The nanobody covered a stretch of strands and an adjoining loop on YabP, a sporulation protein from Anaerofustis. This surface mixed polar and acidic side chains with exposed hydrophobic ones, and the starting design also reached the target's hydrophobic C-terminal segment. All structures and effects on binding described here were computed, not measured.

Target sequence: MDNKSVTDQRLELYNRGNLKINDCIDVHNFNDETVVLETSLGMLTINGEDLKIEKLNLEDGEIALNGNIYAINYDDDIDFMEKSSGFFSKIFK

Starting binder: QLQLVESGGGLVQAGGSMRLSCAASRNIDKYAMGWHRQAPGKQRELVAKIIEEFPSYADSVKGRFTISRDNTKNTVYLQMNSLKVEDTAVYYCAAADLSTNEAYWGQGTQVTVSS

The two are predicted to dock like this:
């Protein structure tokens, strides 16, 4: 069996003000200070201020954010994914 | 506490169109909104959701259904075109606060597609 594709996750951060991600499976949390994304490599938390979604296409797995970005954190722990699968994921999947 | 009331369901012939509405009891600007459906004997499934102005659809309805929202009217819509018998289900409106992960459901509206 051929492993047909391995999605290369790519984060592009420009001037700490625009962040583009190509491996966005879903959005679990979003406000002007925090965005939590489900990705194939774990939950990804973006902290900042004045965060806005510039582009979102979950069919293509693309998201672009604008704002002032302070931190980008992964959690690749299986227990974190279960806890962060949260109510939204259970309702909107 | 947010209340959601669906309307617009009923009986429709296969190939026809129908528009569902979901009226919210208060402002919906901060909520992700969605439509689920549940056919008899099946699990409830997501049909469409909209985060801000960005919609997303289940594969089974792409190209036929359109979700939209009018925040000034606190209302979410599901335009259903080219309806199939397989679309027969109770359709539920849902809202999720992406900041707190709180969610709310409507009571559902029956859609029956006859062949």
């Amino acid at each position: 069996m051929d492993n047909k594709s391995v999605t290369d996750q790519r984060l592009e951060l420009y001037n700490r003000g625009n962040l583009k991600i190509n491996d966005c499976i879903d959005v679990h949390n979003f406000n002007d200070e925090t965005v939590v994304l489900e990705t194939s490599l774990g939950m990804l938390t973006i902290n900042g201020e004045d965060l806005k979604i510039e582009k979102l296409n979950l069919e293509d797995g693309e998201i672009a954010l604008n704002g002032n970005i302070y931190a980008i954190n992964y959690d690749d722990d299986i227990d974190f994914m279960e806890k962060s699968s949260g109510f939204f994921s259970k309702i909107f999947k | 506490q947010l209340q959601l009331v669906e309307s617009g369901g009923g009986l429709v012939q296969a190939g026809g169109s129908m528009r569902l509405s979901c009226a919210a009891s208060r402002n919906i600007d901060k909520y992700a909104m969605g439509w689920h459906r549940q056919a008899p004997g099946k699990q409830r499934e997501l049909v469409a959701k909209i985060i801000e102005e960005f919609p997303s659809y289940a594969d089974s309805v792409k190209g036929r259904f359109t979700i939209s929202r009018d925040n000034t009217k606190n209302t979410v819509y599901l335009q259903m075109n080219s309806l199939k018998v397989e679309d027969t289900a109770v359709y539920y409106c849902a809202a999720a606060d992406l900041s707190t992960n709180e969610a709310y459901w409507g009571q559902g509206t029956q859609v029956t597609v006859s062949s």

Numbering is sequential along each chain and follows no antibody scheme. In the binder's CDR2, K49 formed a salt bridge with target D26, I51 lay against target V27 and L56, and F54 covered target I53, K55 and L56. In CDR3, the L98 backbone hydrogen-bonded to target N29 and F30. Each candidate changed the reference, meaning the best binder up to that point.

## Candidate 1: E52P and S99P

Following E52P and S99P, the binder was predicted to bind more weakly. E52 had only grazed target F30 and I53, while S99 had rested on target N31. The candidate could not be placed reliably. Proline restricts the backbone and removes its amide hydrogen, so either change may have distorted its loop.

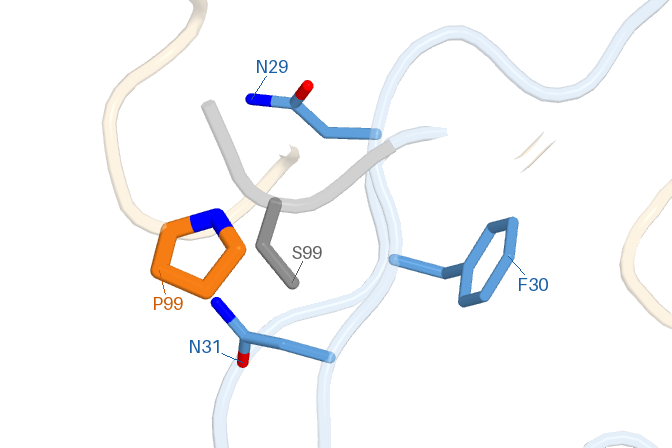
S99P is shown beside target N29, F30 and N31, with the old side chain gray, the new one orange and target residues blue. Throughout, dashed lines are the polar contacts of just the one model drawn; a bond that most other predictions lack is treated as absent in the text.

## Candidate 2: A96R

Should A96R be made, the prediction ran, recognition of the target would improve greatly. The CDR3 alanine had made no lasting contact. Arginine reached target D26 for a salt bridge and hydrogen-bonded to the backbone of target V27 and H28, suggesting that a long, positive donor suited this acidic strand.

Elsewhere, the binder's Y57 backbone gained a hydrogen bond to target E59 and N101 gained one to target N29, while H36 stopped packing against target I91. This candidate became the reference.

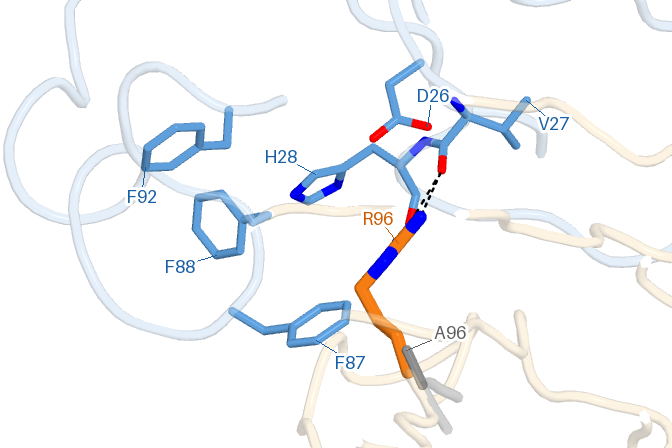
A96R is shown with target D26, V27, H28 and nearby phenylalanines.

## Candidate 3: K49N

The computed effect of K49N on binding was strongly detrimental. The salt bridge to target D26 disappeared, and the shorter, neutral asparagine lay against target F87 and F88. The pose shifted, with framework L46 also meeting target F88. The charge pair had probably helped to position CDR2.

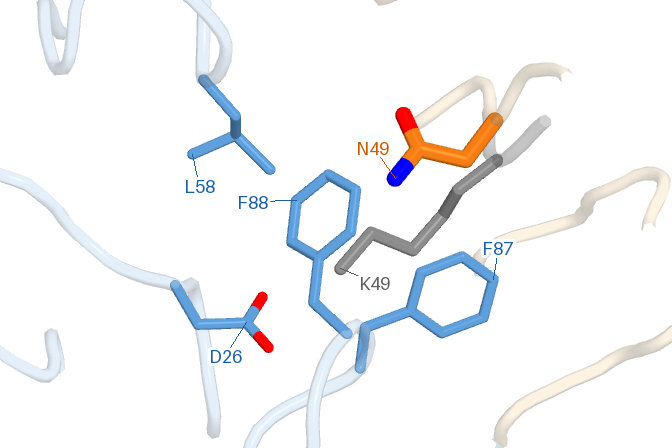
K49N is shown with target D26, L58, F87 and F88.

## Candidate 4: S56Y and S99N

With S56Y and S99N, the binder was expected to bind more tightly. In CDR2, S56 had touched target E59, whereas the broader tyrosine spanned both L58 and E59 of that loop. In CDR3, N99 kept the backbone hydrogen bond to target N29 and added a hydrogen bond to target N31.

Either change could have supplied the gain, which came despite losing the Y57 bond to target E59 and the R96 salt bridge to target D26. Both were carried into the new reference.

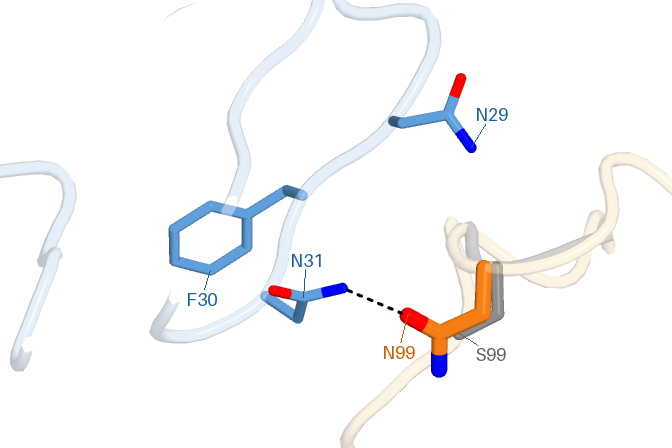
S99N is shown with target N29, F30 and N31.

## Candidate 5: E52V and A103S

As I read the prediction, E52V with A103S was a loss for binding. Valine lay against target F30 as glutamate had, and CDR3 position 103 made no stable contact in either form. The contacts did not explain the decline.

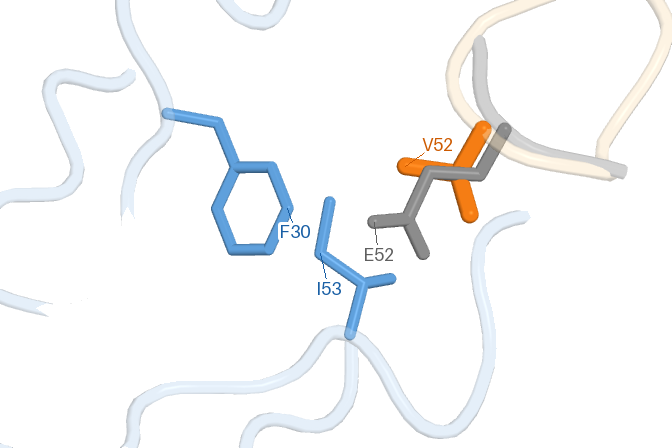
E52V is shown with target F30 and I53.

## Candidate 6: F54E and N101Y

In the modelling, F54E with N101Y appeared to compromise binding severely. F54 had covered the target strand from I53 to L56, and N101 had hydrogen-bonded to target H28 and N29. No dependable pose emerged. A charge on the hydrophobic patch or a bulky ring at the polar site could have been responsible.

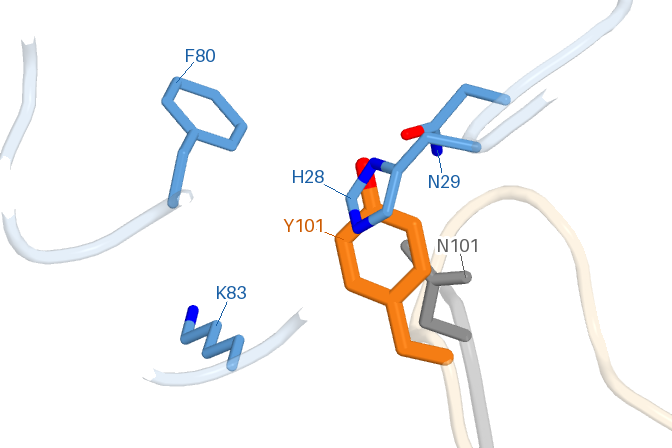
N101Y, with the variant laid onto the earlier design's pose, is shown near target H28, N29, F80 and K83.

## Candidate 7: E52A and N101G

Following E52A and N101G, predicted binding was weaker. Alanine gave up the contact with target F30, and glycine only brushed target H28 and N29, where asparagine had made hydrogen bonds. R96 regained its salt bridge to target D26, apparently too little to offset the two truncations.

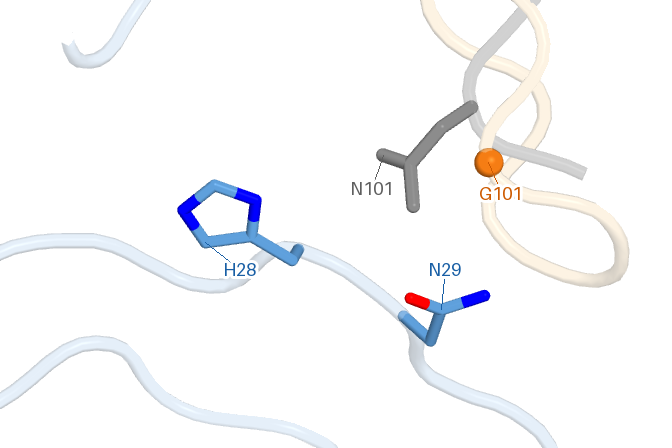
N101G is shown with target H28 and N29.

## Candidate 8: Y56L and R96H

Were Y56L and R96H made, recognition was predicted to deteriorate sharply. Leucine still covered target L58 and E59. Histidine lay against target H28 and bonded to its backbone, but lacked arginine's bond to target V27 and contact with target F87. E52 also left target F30, and N101 lost its bond to target H28. Shorter reach at 96 was a plausible cause, though the missing tyrosine ring could have contributed.

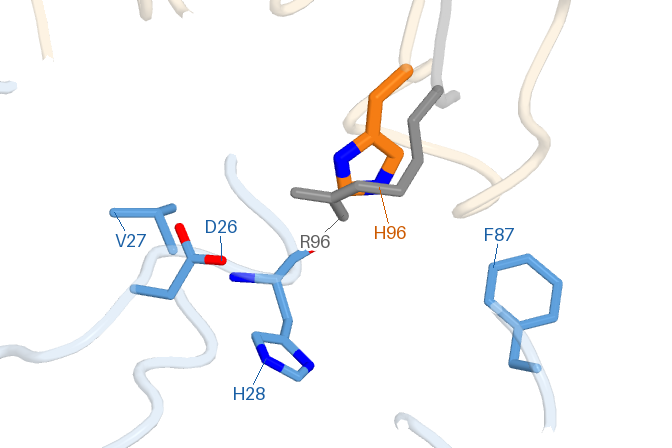
R96H is shown with target D26, V27, H28 and F87.

## Candidate 9: F54L and N101Q

The modelled effect of F54L and N101Q on binding was highly unfavorable. Both kept their general chemistry, yet no trustworthy pose remained. The flat ring over target I53 to L56, or the exact length of the amide at target H28 and N29, may have mattered.

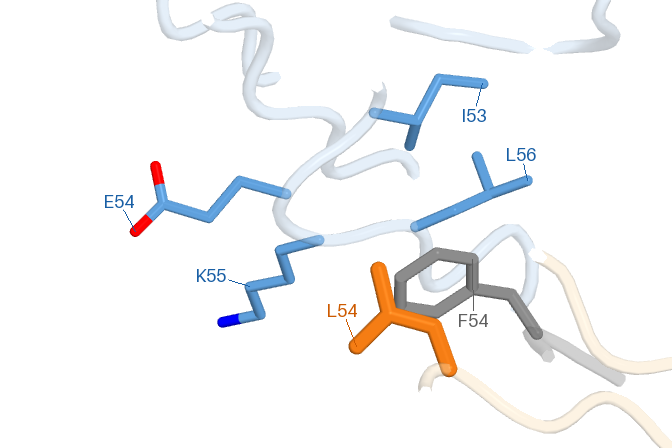
F54L is shown with target I53, E54, K55 and L56.

## Candidate 10: F54E and N99Y

With F54E and N99Y, the binder was expected to bind far less tightly. The changes removed the ring covering target I53 to L56 and the amide bonded to target N31, and left the pose uncertain. F54 was again implicated, although N99Y could not be excluded.

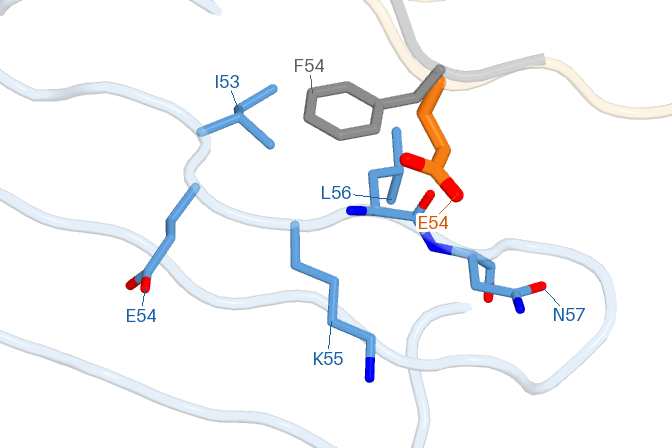
F54E, with the variant laid onto the earlier design's pose, is shown along target I53 to N57.

## Candidate 11: E52A

I took E52A alone to be a predicted loss for binding. Alanine no longer reached target F30, and N101 lost both its packing and its hydrogen bond with target H28. Since the valine candidate had kept the F30 contact and still declined, glutamate may have offered more than packing, perhaps support for the loop arrangement.

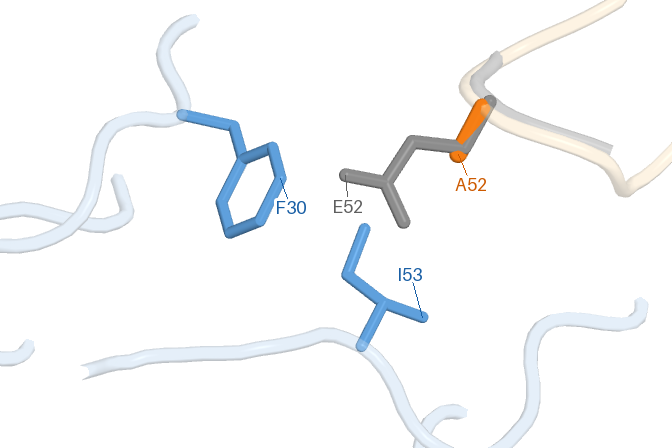
E52A is shown with target F30 and I53.

## Candidate 12: K49V

By the computation, K49V appeared to weaken binding greatly. Valine traded the salt bridge with target D26 for hydrophobic contact with target F88 and F92, and N101 came away from target H28. As with asparagine, touching the C-terminal phenylalanines seemed a poor substitute for the charge pair.

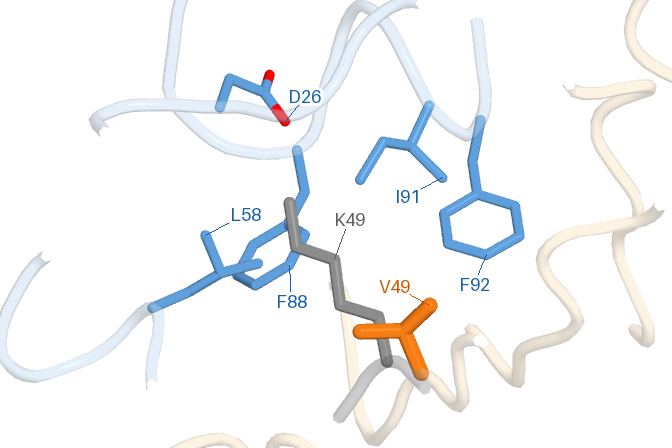
K49V is shown with target D26, L58, F88, I91 and F92.

## Candidate 13: N99R and A103T

Following N99R and A103T, the binder was modelled as binding more weakly. Arginine merely skimmed target N29, forfeiting asparagine's bonds to target N29 and N31, and threonine found no lasting partner. N101 lost its bond to target H28, while R96 recovered its salt bridge to target D26. A compact amide probably fitted position 99 better, though the changes were not separated.

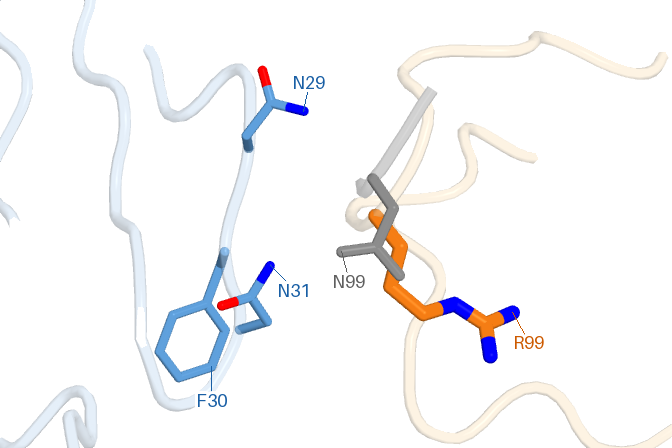
N99R is shown with target N29, F30 and N31.

## Candidate 14: Y56S and R96A

Should Y56S and R96A be made, the model indicated, recognition would deteriorate. Both restored starting residues. Serine scarcely reached target L58 and E59, and alanine touched target F92 but made no bonds to the backbone of target V27 and H28. N101 also lost hold of target H28. New contacts from K49 to target F92 and from the Y57 backbone to target E59 evidently did not compensate.

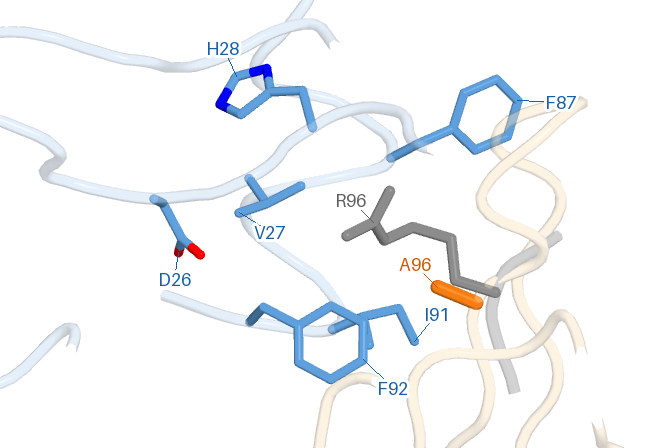
R96A is shown with target D26, V27, H28, F87, I91 and F92.

## Candidate 15: R96F and N101L

The predicted effect of R96F and N101L on binding was severely detrimental. Both CDR3 side chains had hydrogen-bonded within target V27 to N29, and the candidate had no reliable placement. Their hydrophobic replacements presumably left that polar stretch without partners.

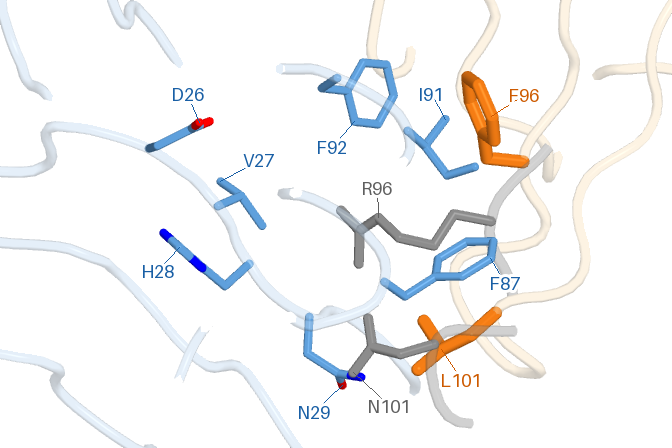
R96F and N101L are shown with target D26 to N29, F87, I91 and F92.

## Candidate 16: E52W and R96K

With E52W and R96K, much looser binding was expected. The pose could not be settled. Lysine kept the charge but lacked arginine's branched set of donors for the backbone of target V27 and H28, while tryptophan may have crowded target F30. Either could have explained the result.

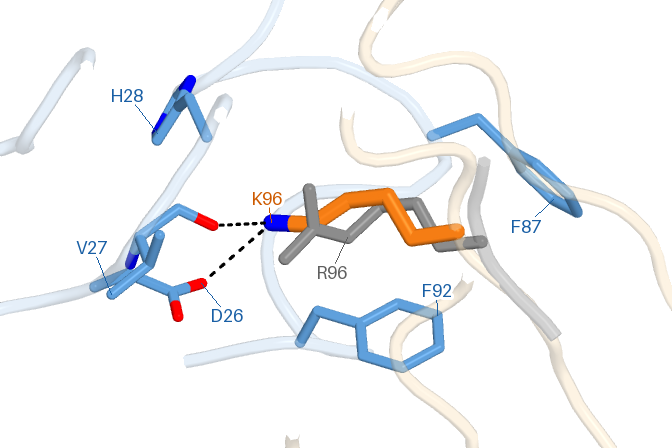
R96K is shown with target D26, V27, H28, F87 and F92.

## Candidate 17: A32E and A103S

On my reading, A32E with A103S was a predicted gain for binding. Neither alanine had held a steady contact, and S103 made none. In CDR1, E32 came close to target D26, a pairing of like charges that would ordinarily repel. The pose shifted and E52 left target F30. These contacts did not account for the gain, and neither change was tested alone. Both entered the reference.

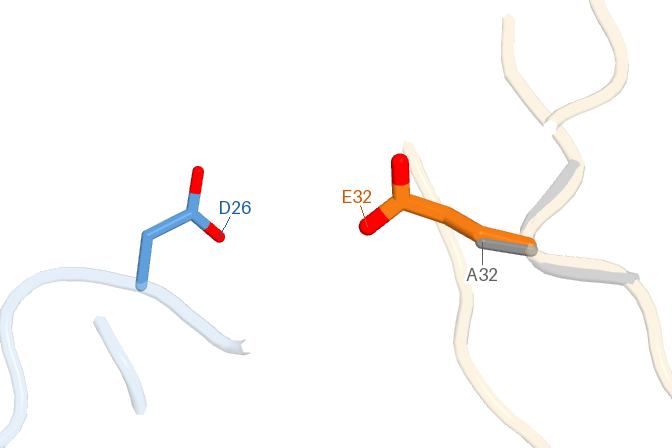
A32E is shown near target D26, with the old binder laid onto the new pose.

## The resulting design

Candidate 17 was the best overall, carrying A32E, S56Y, A96R, S99N and A103S. Its predicted binding was far better than that of the start, and its interface was modelled with confidence.

Final binder: QLQLVESGGGLVQAGGSMRLSCAASRNIDKYEMGWHRQAPGKQRELVAKIIEEFPYYADSVKGRFTISRDNTKNTVYLQMNSLKVEDTAVYYCAARDLNTNESYWGQGTQVTVSS

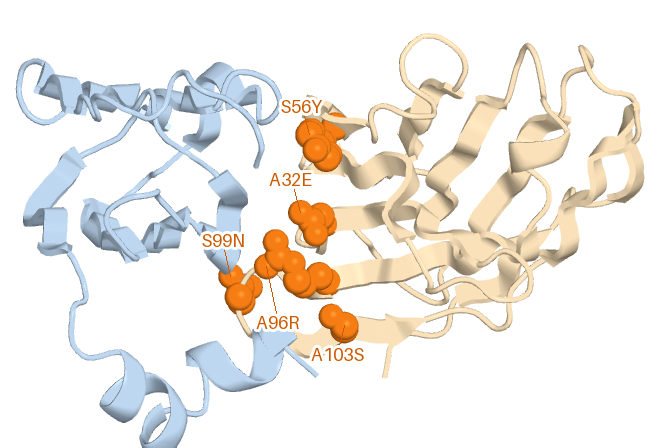
The final complex is shown with the target pale blue, the binder pale orange and side chains that differ from the start as orange spheres.

## What the predictions favored

At target D26 to H28, the predictions favored binder K49 for its salt bridge and R96 for its hydrogen bonds to the target backbone. Single changes supported both, and arginine's bonds persisted after its own salt bridge had gone. Along target H28 to N31, they favored compact amides at binder 99 and 101, beside the backbone pairing of L98.

Across target I53 to E59, they favored aromatic rings at binder 54 and 56, although the evidence for these rings, as for the amides, came from paired changes. Binder I51, L98 and K62, which ended in a salt bridge with target E59, also contacted the target but were never varied. Binder E52 was best left alone, and the benefit of E32 with S103 remained unexplained.

The changes to avoid were neutral replacements of K49, loss of the F54 ring, substitutes for R96, and swaps of the CDR3 asparagines for longer, hydrophobic or absent side chains. Prolines at 52 and 99 together were also disfavored.